Target, a heme-binding protein from Novosphingobium sp. AAP83: MGSQTMGDAVIALAVARKQTVTVAIVDAGGNLLYFRRMDGTGTGTIPAAIGKAKSALALEAPTQTFSDMASRNLGLALGFLSSDFTILGGGQPIRINGMVVGGIAVSGGAGGEDDLYNNAGLAAIGATLAD

Starting binder, a nanobody numbered sequentially along its chain: QVQLVESGGGLVQAGGSLRLSCAASRRTFGFFNVAWFRQAPGKEREFVAKILAVDDSTTYGDSVKGRFTISRDKGKNTVYLQMDSLKPEDTAVYYCAAISMAKDSTRPEDYHYWGQGTQVTVSS

Folding the sequences together gives this model.
């Protein structure tokens, strides 16, 4: 899958932008393949990044989409939480040849920027952000 | 990955009923939109019914509205198609299909996961 290539690309972009982030990448089984928390990034980003990566994998769509849905439907939000999903924006499925093979997520970016970093990671292996 | 298995097909007289089942391999199936499609010999796949994960809302194709009911049992990880008042023109292979709840479609080409199909034959 190239998880080190993706994670290193995220970190390189964060360094270039003088920002600190946490990145997590999971395989198709939801097992952690790559994790990095840059110095100075808050510890709350640890479970957030891992949870977002797993959730994007399991639900096969960007976590922002589910965050938007949940914001309009309390019952759905409670259903996500009771199933241990993290529905904060910034998680993306890793799709290769039409199949979801993992998840990638970034936490600690300014609002909306987590997917900018995810795109840098995905692009490093020739993948793209999910719709 | 989601693996889907249809069951409940068979031979039935016109006016009769059948209940098809679509069982899924993954616990997350309850967060997927599910649809039934059918394909008669020599014809393209036709949308039959769908159920949305967000609120269990349902939509039906014009040819089956009022006769078919789609439902979901999240506890059994299964979607059903109750087919009442069956007609010979309902004869087809019936397919269960799923996509992420982030997408809503009645087009077969938009669905990512498909079962093998189950034959329904309605005799006159």
């Amino acid at each position: 899958m190239g998880s080190q290539t993706m994670g290193d690309a995220v970190i390189a972009l964060a360094v270039a932008r003088k920002q600190t982030v946490t990145v997590a990448i999971v395989d198709a089984g939801g097992n952690l393949l790559y994790f990095r928390r840059m110095d100075g990034t808050g510890t709350g980003t640890i479970p957030a990044a891992i949870g977002k990566a797993k959730s994007a994998l399991a639900l096969e769509a960007p976590t922002q989409t589910f965050s938007d849905m949940a914001s309009r439907n309390l019952g759905l939000a409670l259903g996500f939480l009771s199933s241990d999903f993290t529905i904060l924006g910034g998680g993306q499925p890793i799709r290769i040849n039409g199949m979801v093979v993992g998840g990638i997520a970034v936490s600690g970016g300014a609002g909306g920027e987590d997917d900018l970093y995810n795109n840098a990671g995905l692009a490093a292996i020739g993948a793209t952000l999910a719709d | 990955q989601v693996q889907l298995v249809e069951s409940g097909g068979g031979l039935v007289q016109a006016g009769g009923s059948l209940r098809l089942s679509c069982a899924a391999s993954r616990r997350t199936f309850g967060f997927f939109n599910v649809a039934w499609f059918r394909q008669a010999p020599g014809k393209e796949r036709e949308f039959v019914a769908k159920i949305l994960a967000v609120d269990d809302s349902t939509t039906y194709g014009d040819s089956v509205k009022g006769r078919f009911t789609i439902s979901r049992d999240k506890g059994k990880n299964t979607v059903y198609l109750q087919m009442d008042s069956l007609k010979p023109e309902d004869t087809a292979v019936y397919y269960c299909a799923a996509i992420s709840m982030a997408k809503d479609s009645t087009r077969p080409e938009d669905y990512h996961y498909w079962g093998q199909g189950t034959q329904v034959t309605v005799s006159s």

The site on the target is a largely hydrophobic, helical surface (L59, F66, M69, L76, F80), bordered by loop residues E60, N73 and F85 and a strand carrying R95. The starting binder reaches it with F31 and F32 in CDR1 and S100, M101, A102 and Y113 in CDR3. Every structure and binding outcome here is computed, not measured. Mutations always name binder residues, and each trial builds on the incumbent, the best design so far.

Trial 1 is V54L+Y113W. Binder V54, in CDR2, grazes target N73 and L76, while Y113 lies against and hydrogen-bonds to target E60. The pair is predicted to leave binding about unchanged, so the starting design stays. W113 keeps both interactions and L54 still only brushes the target, suggesting that little has changed.

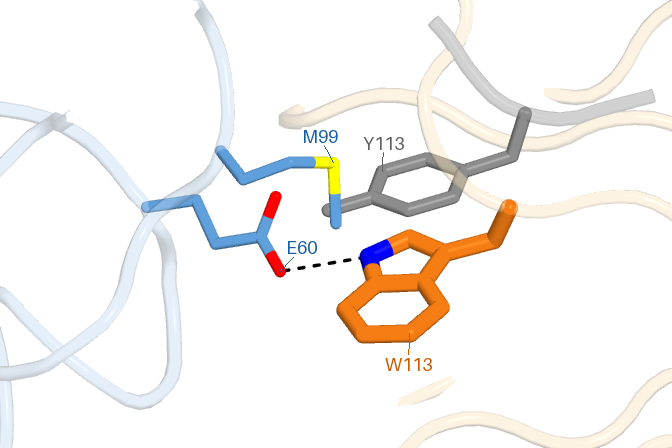
Y113W beside target E60 and M99, with the old side chain gray, the new one orange and target residues blue. Each close-up shows one of several predicted models, with close polar atoms joined by dashes; the description keeps to bonds found in a majority of the models.

Trial 2 is V34A+V54F. Binder V34, in CDR1, has no stable contact, and V54 only skims target N73 and L76. The interface is likely better than the incumbent's, and both mutations carry forward. A34 also makes no stable contact, but F54 nestles against target M69, R72, N73 and L76, with a backbone hydrogen bond to N73. Binder F31 gains target L76, and F32 gains L59. The ring probably fills space that valine and leucine leave open, though A34 may contribute indirectly.

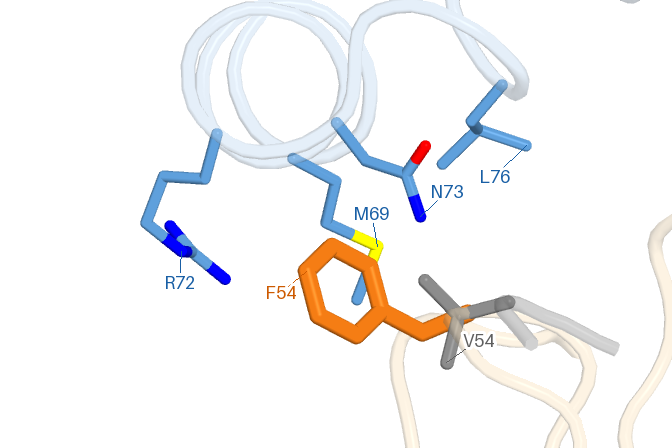
V54F with target M69, R72, N73 and L76.

Trial 3 is F31Q+F54L. Binder F31 sits among target L59, L76, G79, F80, S83 and F85, and F54 covers the M69 patch. The pair is predicted to be strongly affinity-reducing. No reliable complex emerges, plausibly because polar glutamine suits a hydrophobic hollow poorly and leucine covers less surface than a ring.

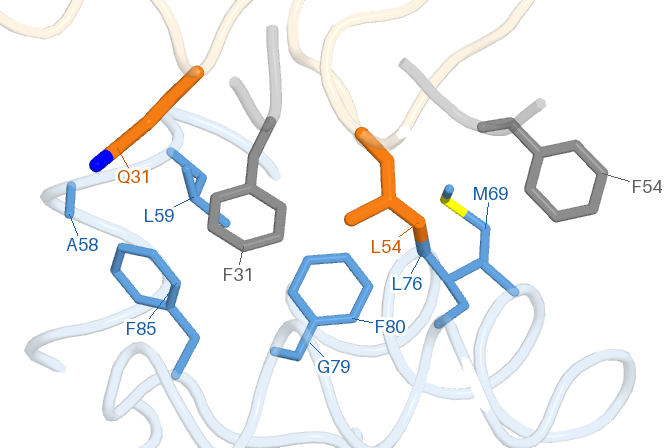
F31Q+F54L with target L59, M69, L76, F80 and nearby residues.

Trial 4 is S100N+A102P. Binder S100 hydrogen-bonds to the backbone of target L59 and E60, and A102 rests on T65. The predicted binding outlook is negative. P102 keeps T65, but N100 touches only A61. Losing the backbone bonds may be the cost, or proline may constrain the loop unfavorably.

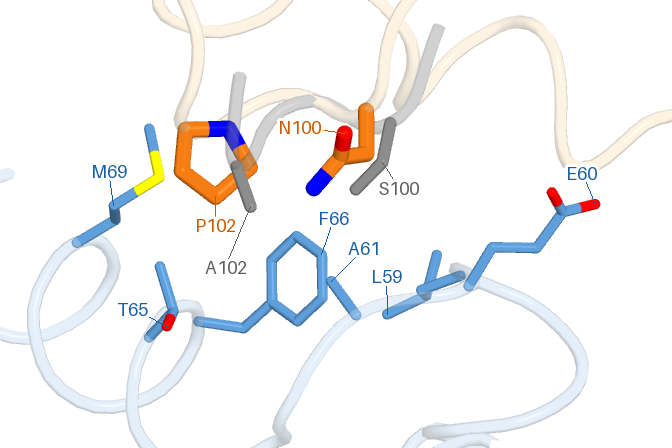
S100N+A102P with target L59, E60, A61, T65, F66 and M69.

Trial 5 is F31L+Y113N, changing the binder ring beside target L59 and F80 and the tyrosine bonded to E60. The computed verdict is a large loss, with no dependable binding mode. Leucine may underfill the hollow despite being hydrophobic, and asparagine may not reach E60.

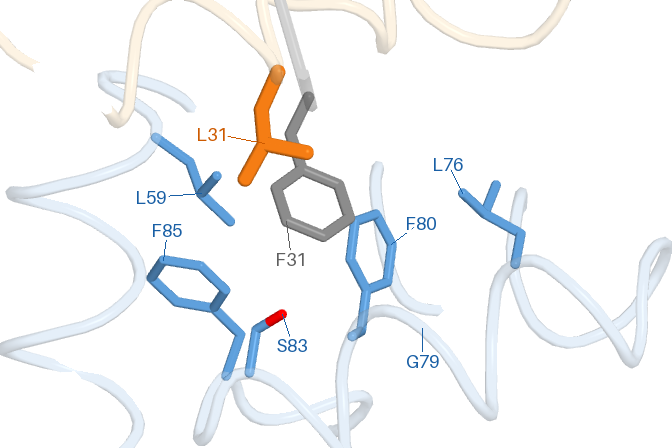
F31L with target L59, L76, G79, F80, S83 and F85.

Trial 6 is F32L+F54I+S100G. Binder F32 leans on target L59 and E60, F54 covers the M69 patch, and S100 bonds to the target backbone. Adding these should make binding much weaker. The binder cannot be placed with confidence; two rings and a hydroxyl go at once, so no single mutation can be blamed.

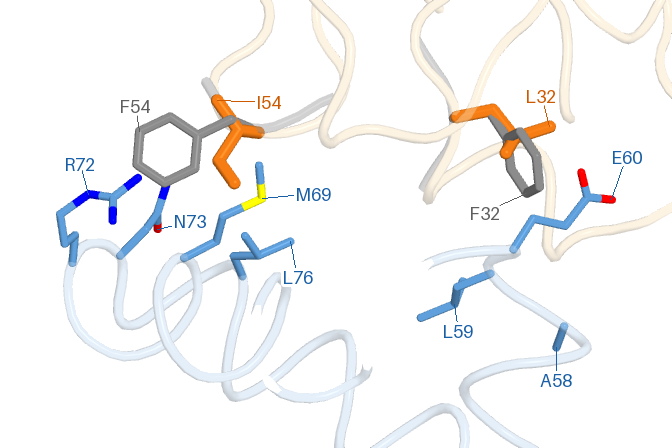
F54I and F32L laid onto the earlier design's pose, with target L59, E60, M69, L76 and neighbors.

Trial 7 is F54V+M101I. Binder F54 spans target M69, R72, N73 and L76, and M101 touches M69, L76 and F80. The pair is predicted to weaken binding. V54 keeps M69, L76 and the backbone bond, while I101 reaches only M69. Binder T28 gains target L59, but F31 loses L76 and S100 loses its bond to L59. Shortening two side chains that share a patch probably loosens the fit.

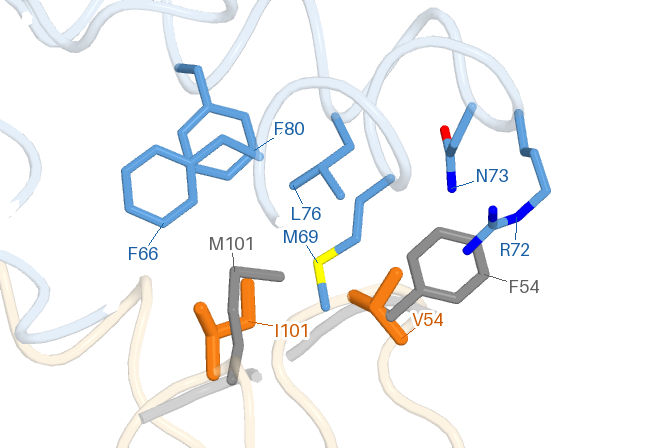
F54V+M101I with target F66, M69, R72, N73, L76 and F80.

Trial 8 is T28E+S100P+M101V. Binder T28, in CDR1, grazes target A58 and F85, S100 bonds to the target backbone, and M101 lies on M69, L76 and F80. The interface is likely far worse than the incumbent's, and no trustworthy complex forms. Charge near a hydrophobic surface, a proline that cannot donate hydrogen bonds and a short valine could all contribute.

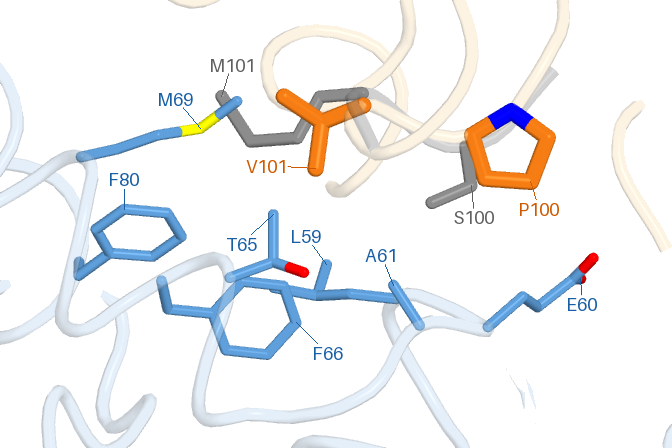
M101V and S100P with target L59, E60, M69, F80 and nearby residues.

Trial 9 is S100D+M101I+H112R. Binder S100 bonds to the backbone of target L59 and E60, M101 touches M69, L76 and F80, and H112, in CDR3, brushes E60 and R95. The set is predicted to be affinity-enhancing and becomes the incumbent. D100 sits against target E60 and A61 and forms a salt bridge with R95. I101 contacts F66 and M69, R112 hydrogen-bonds to the G98 backbone, and binder T28 settles onto L59 and F85. Binder R112 and K103 both lie near the like-charged R95, which the aspartate may offset. Since I101 also appears in the weaker trial 7 prediction, the new polar contacts are a plausible source of the gain.

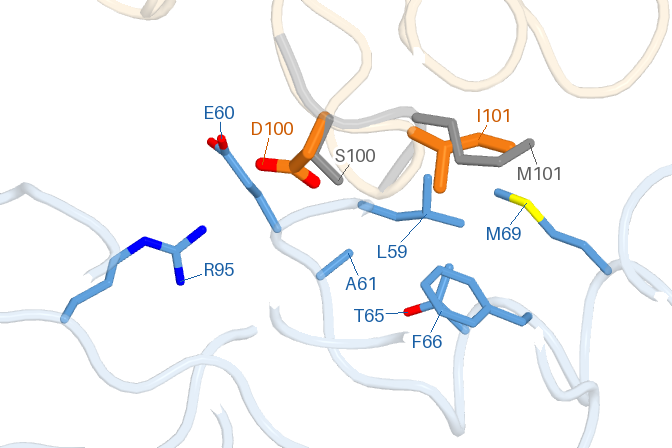
M101I and S100D with target E60, A61, F66, M69, R95 and neighbors.

Trial 10 is F54G+R112G. Binder F54 covers the target's M69 patch, and R112 bonds to the G98 backbone. The predicted outlook is strongly negative. No credible binding mode remains, presumably because the glycines remove side-chain contacts from both areas and make the loops more flexible.

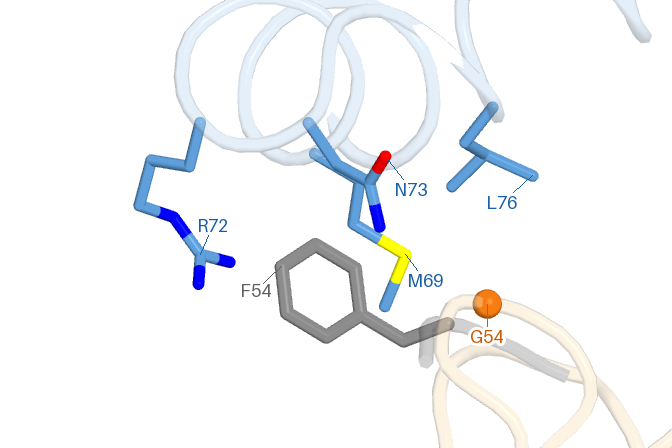
F54G laid onto the earlier design's pose, with target M69, R72, N73 and L76.

Trial 11 is K103L+Y113F. Binder K103 lies near target R95 and forms a salt bridge with D131, while Y113 hydrogen-bonds to E60. The computed verdict is a large loss, and the binder's placement is uncertain. Neither new side chain can pair with a carboxylate, which may outweigh any relief of repulsion from R95.

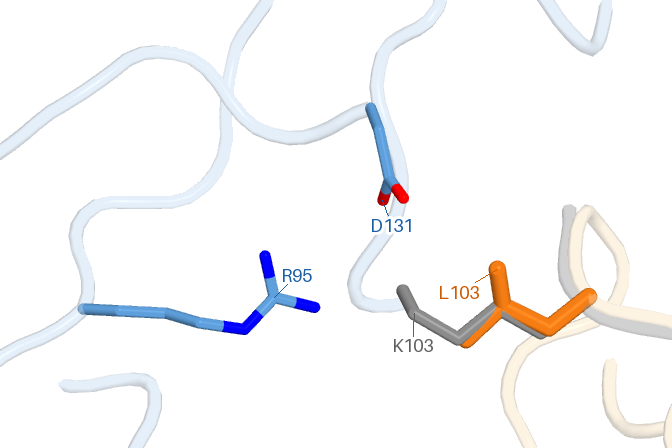
K103L laid onto the earlier design's pose, with target R95 and D131.

Trial 12 is F54L+D100G+Y113E. Binder F54 lies on the M69 patch, D100 pairs with target R95, and Y113 bonds to E60. These should make binding much weaker. The model finds no convincing complex, which fits losing a ring and a salt bridge while setting an acid opposite E60.

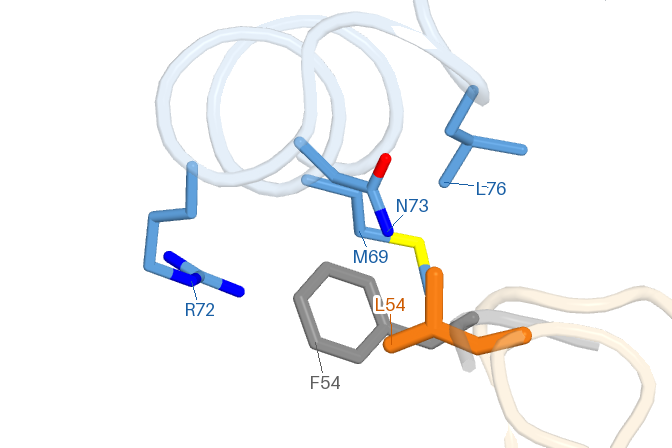
F54L with target M69, R72, N73 and L76.

Trial 13 is G30P+Y113H. Binder G30, in CDR1, makes no stable contact, and Y113 both rests on and bonds to target E60. The pair is predicted to strengthen binding and becomes the incumbent. H113 keeps the hydrogen bond without the packing, and P30 has no lasting contact. The contacts do not explain the gain, though proline might stiffen the loop beside F31.

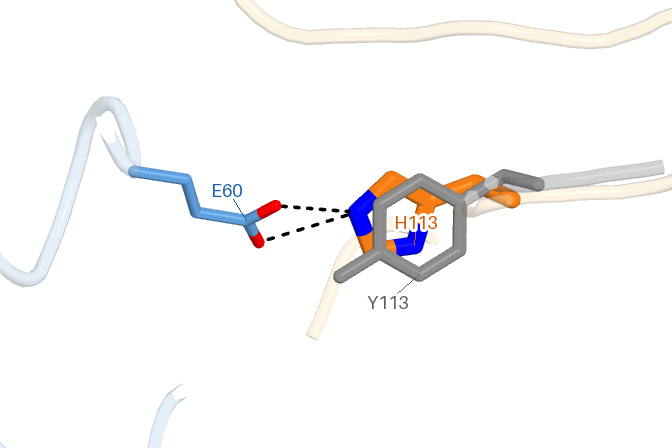
Y113H with target E60.

Trial 14 is D100N+I101L. Binder D100 pairs with target R95, and I101 contacts F66 and M69. The interface is likely worse than the incumbent's. N100 gains a bond to the E60 backbone and L101 adds F80, but the salt bridge goes, as does binder R112's bond to G98. Binder K103 also leaves R95's vicinity. The charge at position 100 seems worth more than the added contacts.

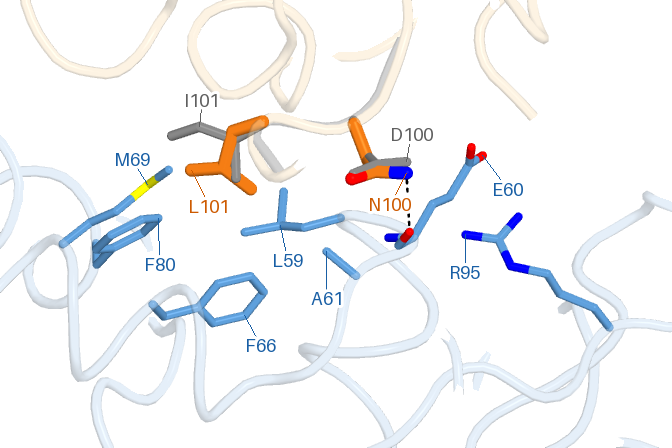
D100N+I101L with target E60, F66, M69, F80, R95 and neighbors.

Trial 15 is F32I+F54Y. Binder F32 leans on target L59 and E60, and F54 spans M69, R72, N73 and L76. The pair is predicted to be strongly affinity-reducing, leaving no reliable placement. Branched isoleucine may be a poor substitute for a flat ring, or the tyrosine hydroxyl may not fit; the trial cannot separate the two.

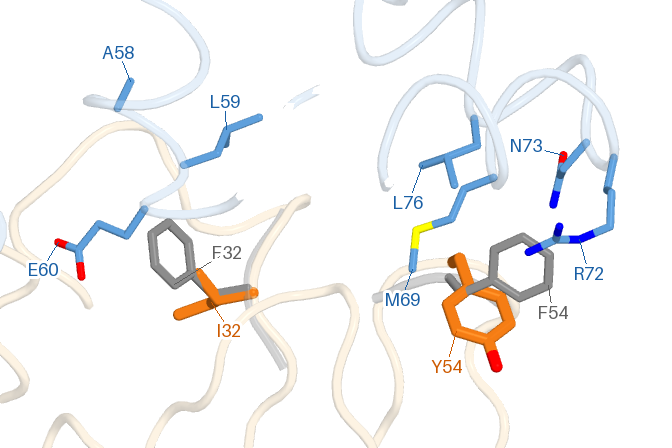
F32I+F54Y with target L59, E60, M69, L76 and nearby residues.

Trial 16 is D100N+A102I. Binder D100 bridges to target R95, and A102 just skims T65 and D131. The predicted outlook is strongly negative. N100 again trades the salt bridge for a bond to the E60 backbone. I102 presses on T65, while binder I101 loses F66 and K103 moves away from R95. The drop exceeds trial 14's, so extra bulk at 102 may displace the loop.

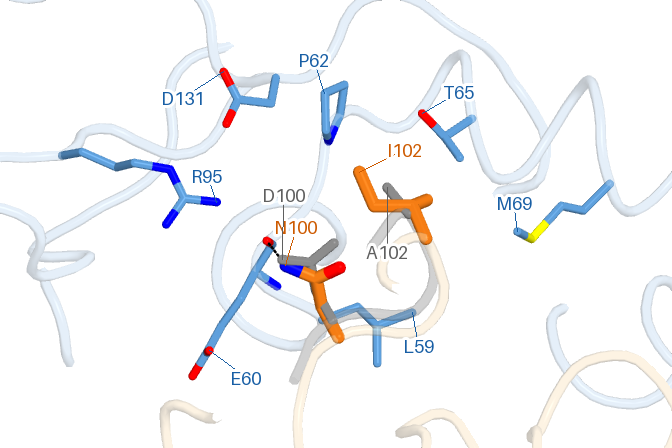
D100N+A102I with target E60, T65, R95, D131 and neighbors.

Trial 17 is F54L+I101Y. Both old binder residues touch target M69, with F54 also on R72, N73 and L76 and I101 on F66. The computed verdict is a large loss. Y101 contacts L59, A61, T65 and F66 and bonds to the backbone of P62 and F66, but L54 retains only M69. The tyrosine's new contacts apparently cannot make up for the diminished CDR2 contact, and its bulk may itself disturb the fit.

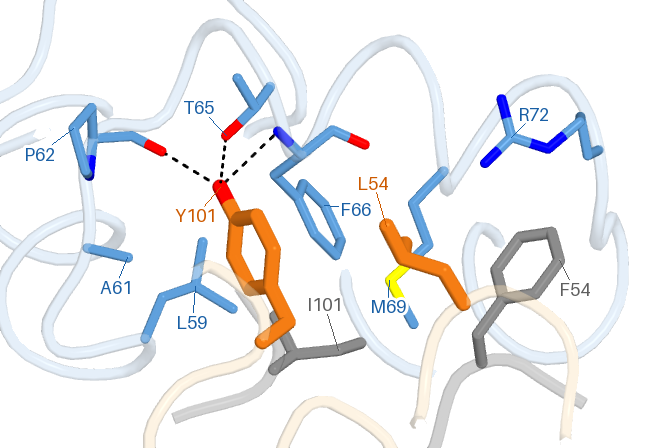
F54L+I101Y with target L59, P62, T65, F66, M69 and nearby residues.

The best design is that of trial 13, carrying G30P+V34A+V54F+S100D+M101I+H112R+Y113H. Its interface is modelled with confidence, and it is predicted to bind far better than the start.

Final sequence: QVQLVESGGGLVQAGGSLRLSCAASRRTFPFFNAAWFRQAPGKEREFVAKILAFDDSTTYGDSVKGRFTISRDKGKNTVYLQMDSLKPEDTAVYYCAAIDIAKDSTRPEDYRHWGQGTQVTVSS

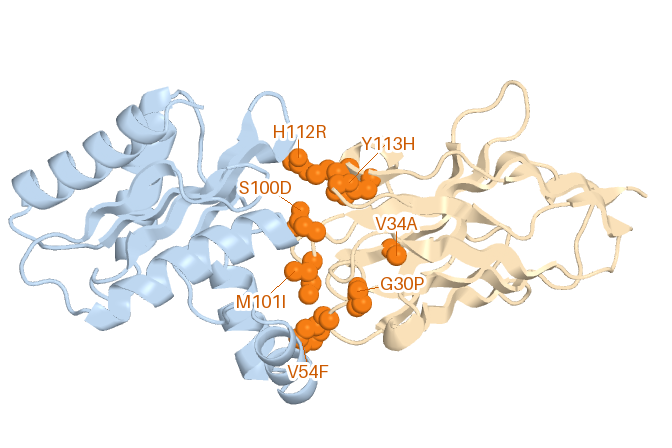
The whole final complex, with the target pale blue, the binder pale orange and side chains that differ from the start as orange spheres.

The predictions favor phenylalanines at binder position 31, in the hollow around target L59, F80 and F85, at 32, against L59 and E60, and at 54, across M69, R72, N73 and L76. In CDR3 they favor aspartate at 100 facing target R95, a medium-sized hydrophobic residue at 101 for F66 and M69, and alanine at 102. Arginine at 112 supplies a bond to the G98 backbone, and 113 suits a hydrogen-bonding ring opposite E60, whether histidine, tyrosine or tryptophan. The predictions disfavor replacing the phenylalanines, neutralizing D100, enlarging 102 and stripping the polar groups from 103 and 113. Since every trial combines mutations, these single-position preferences remain inferences.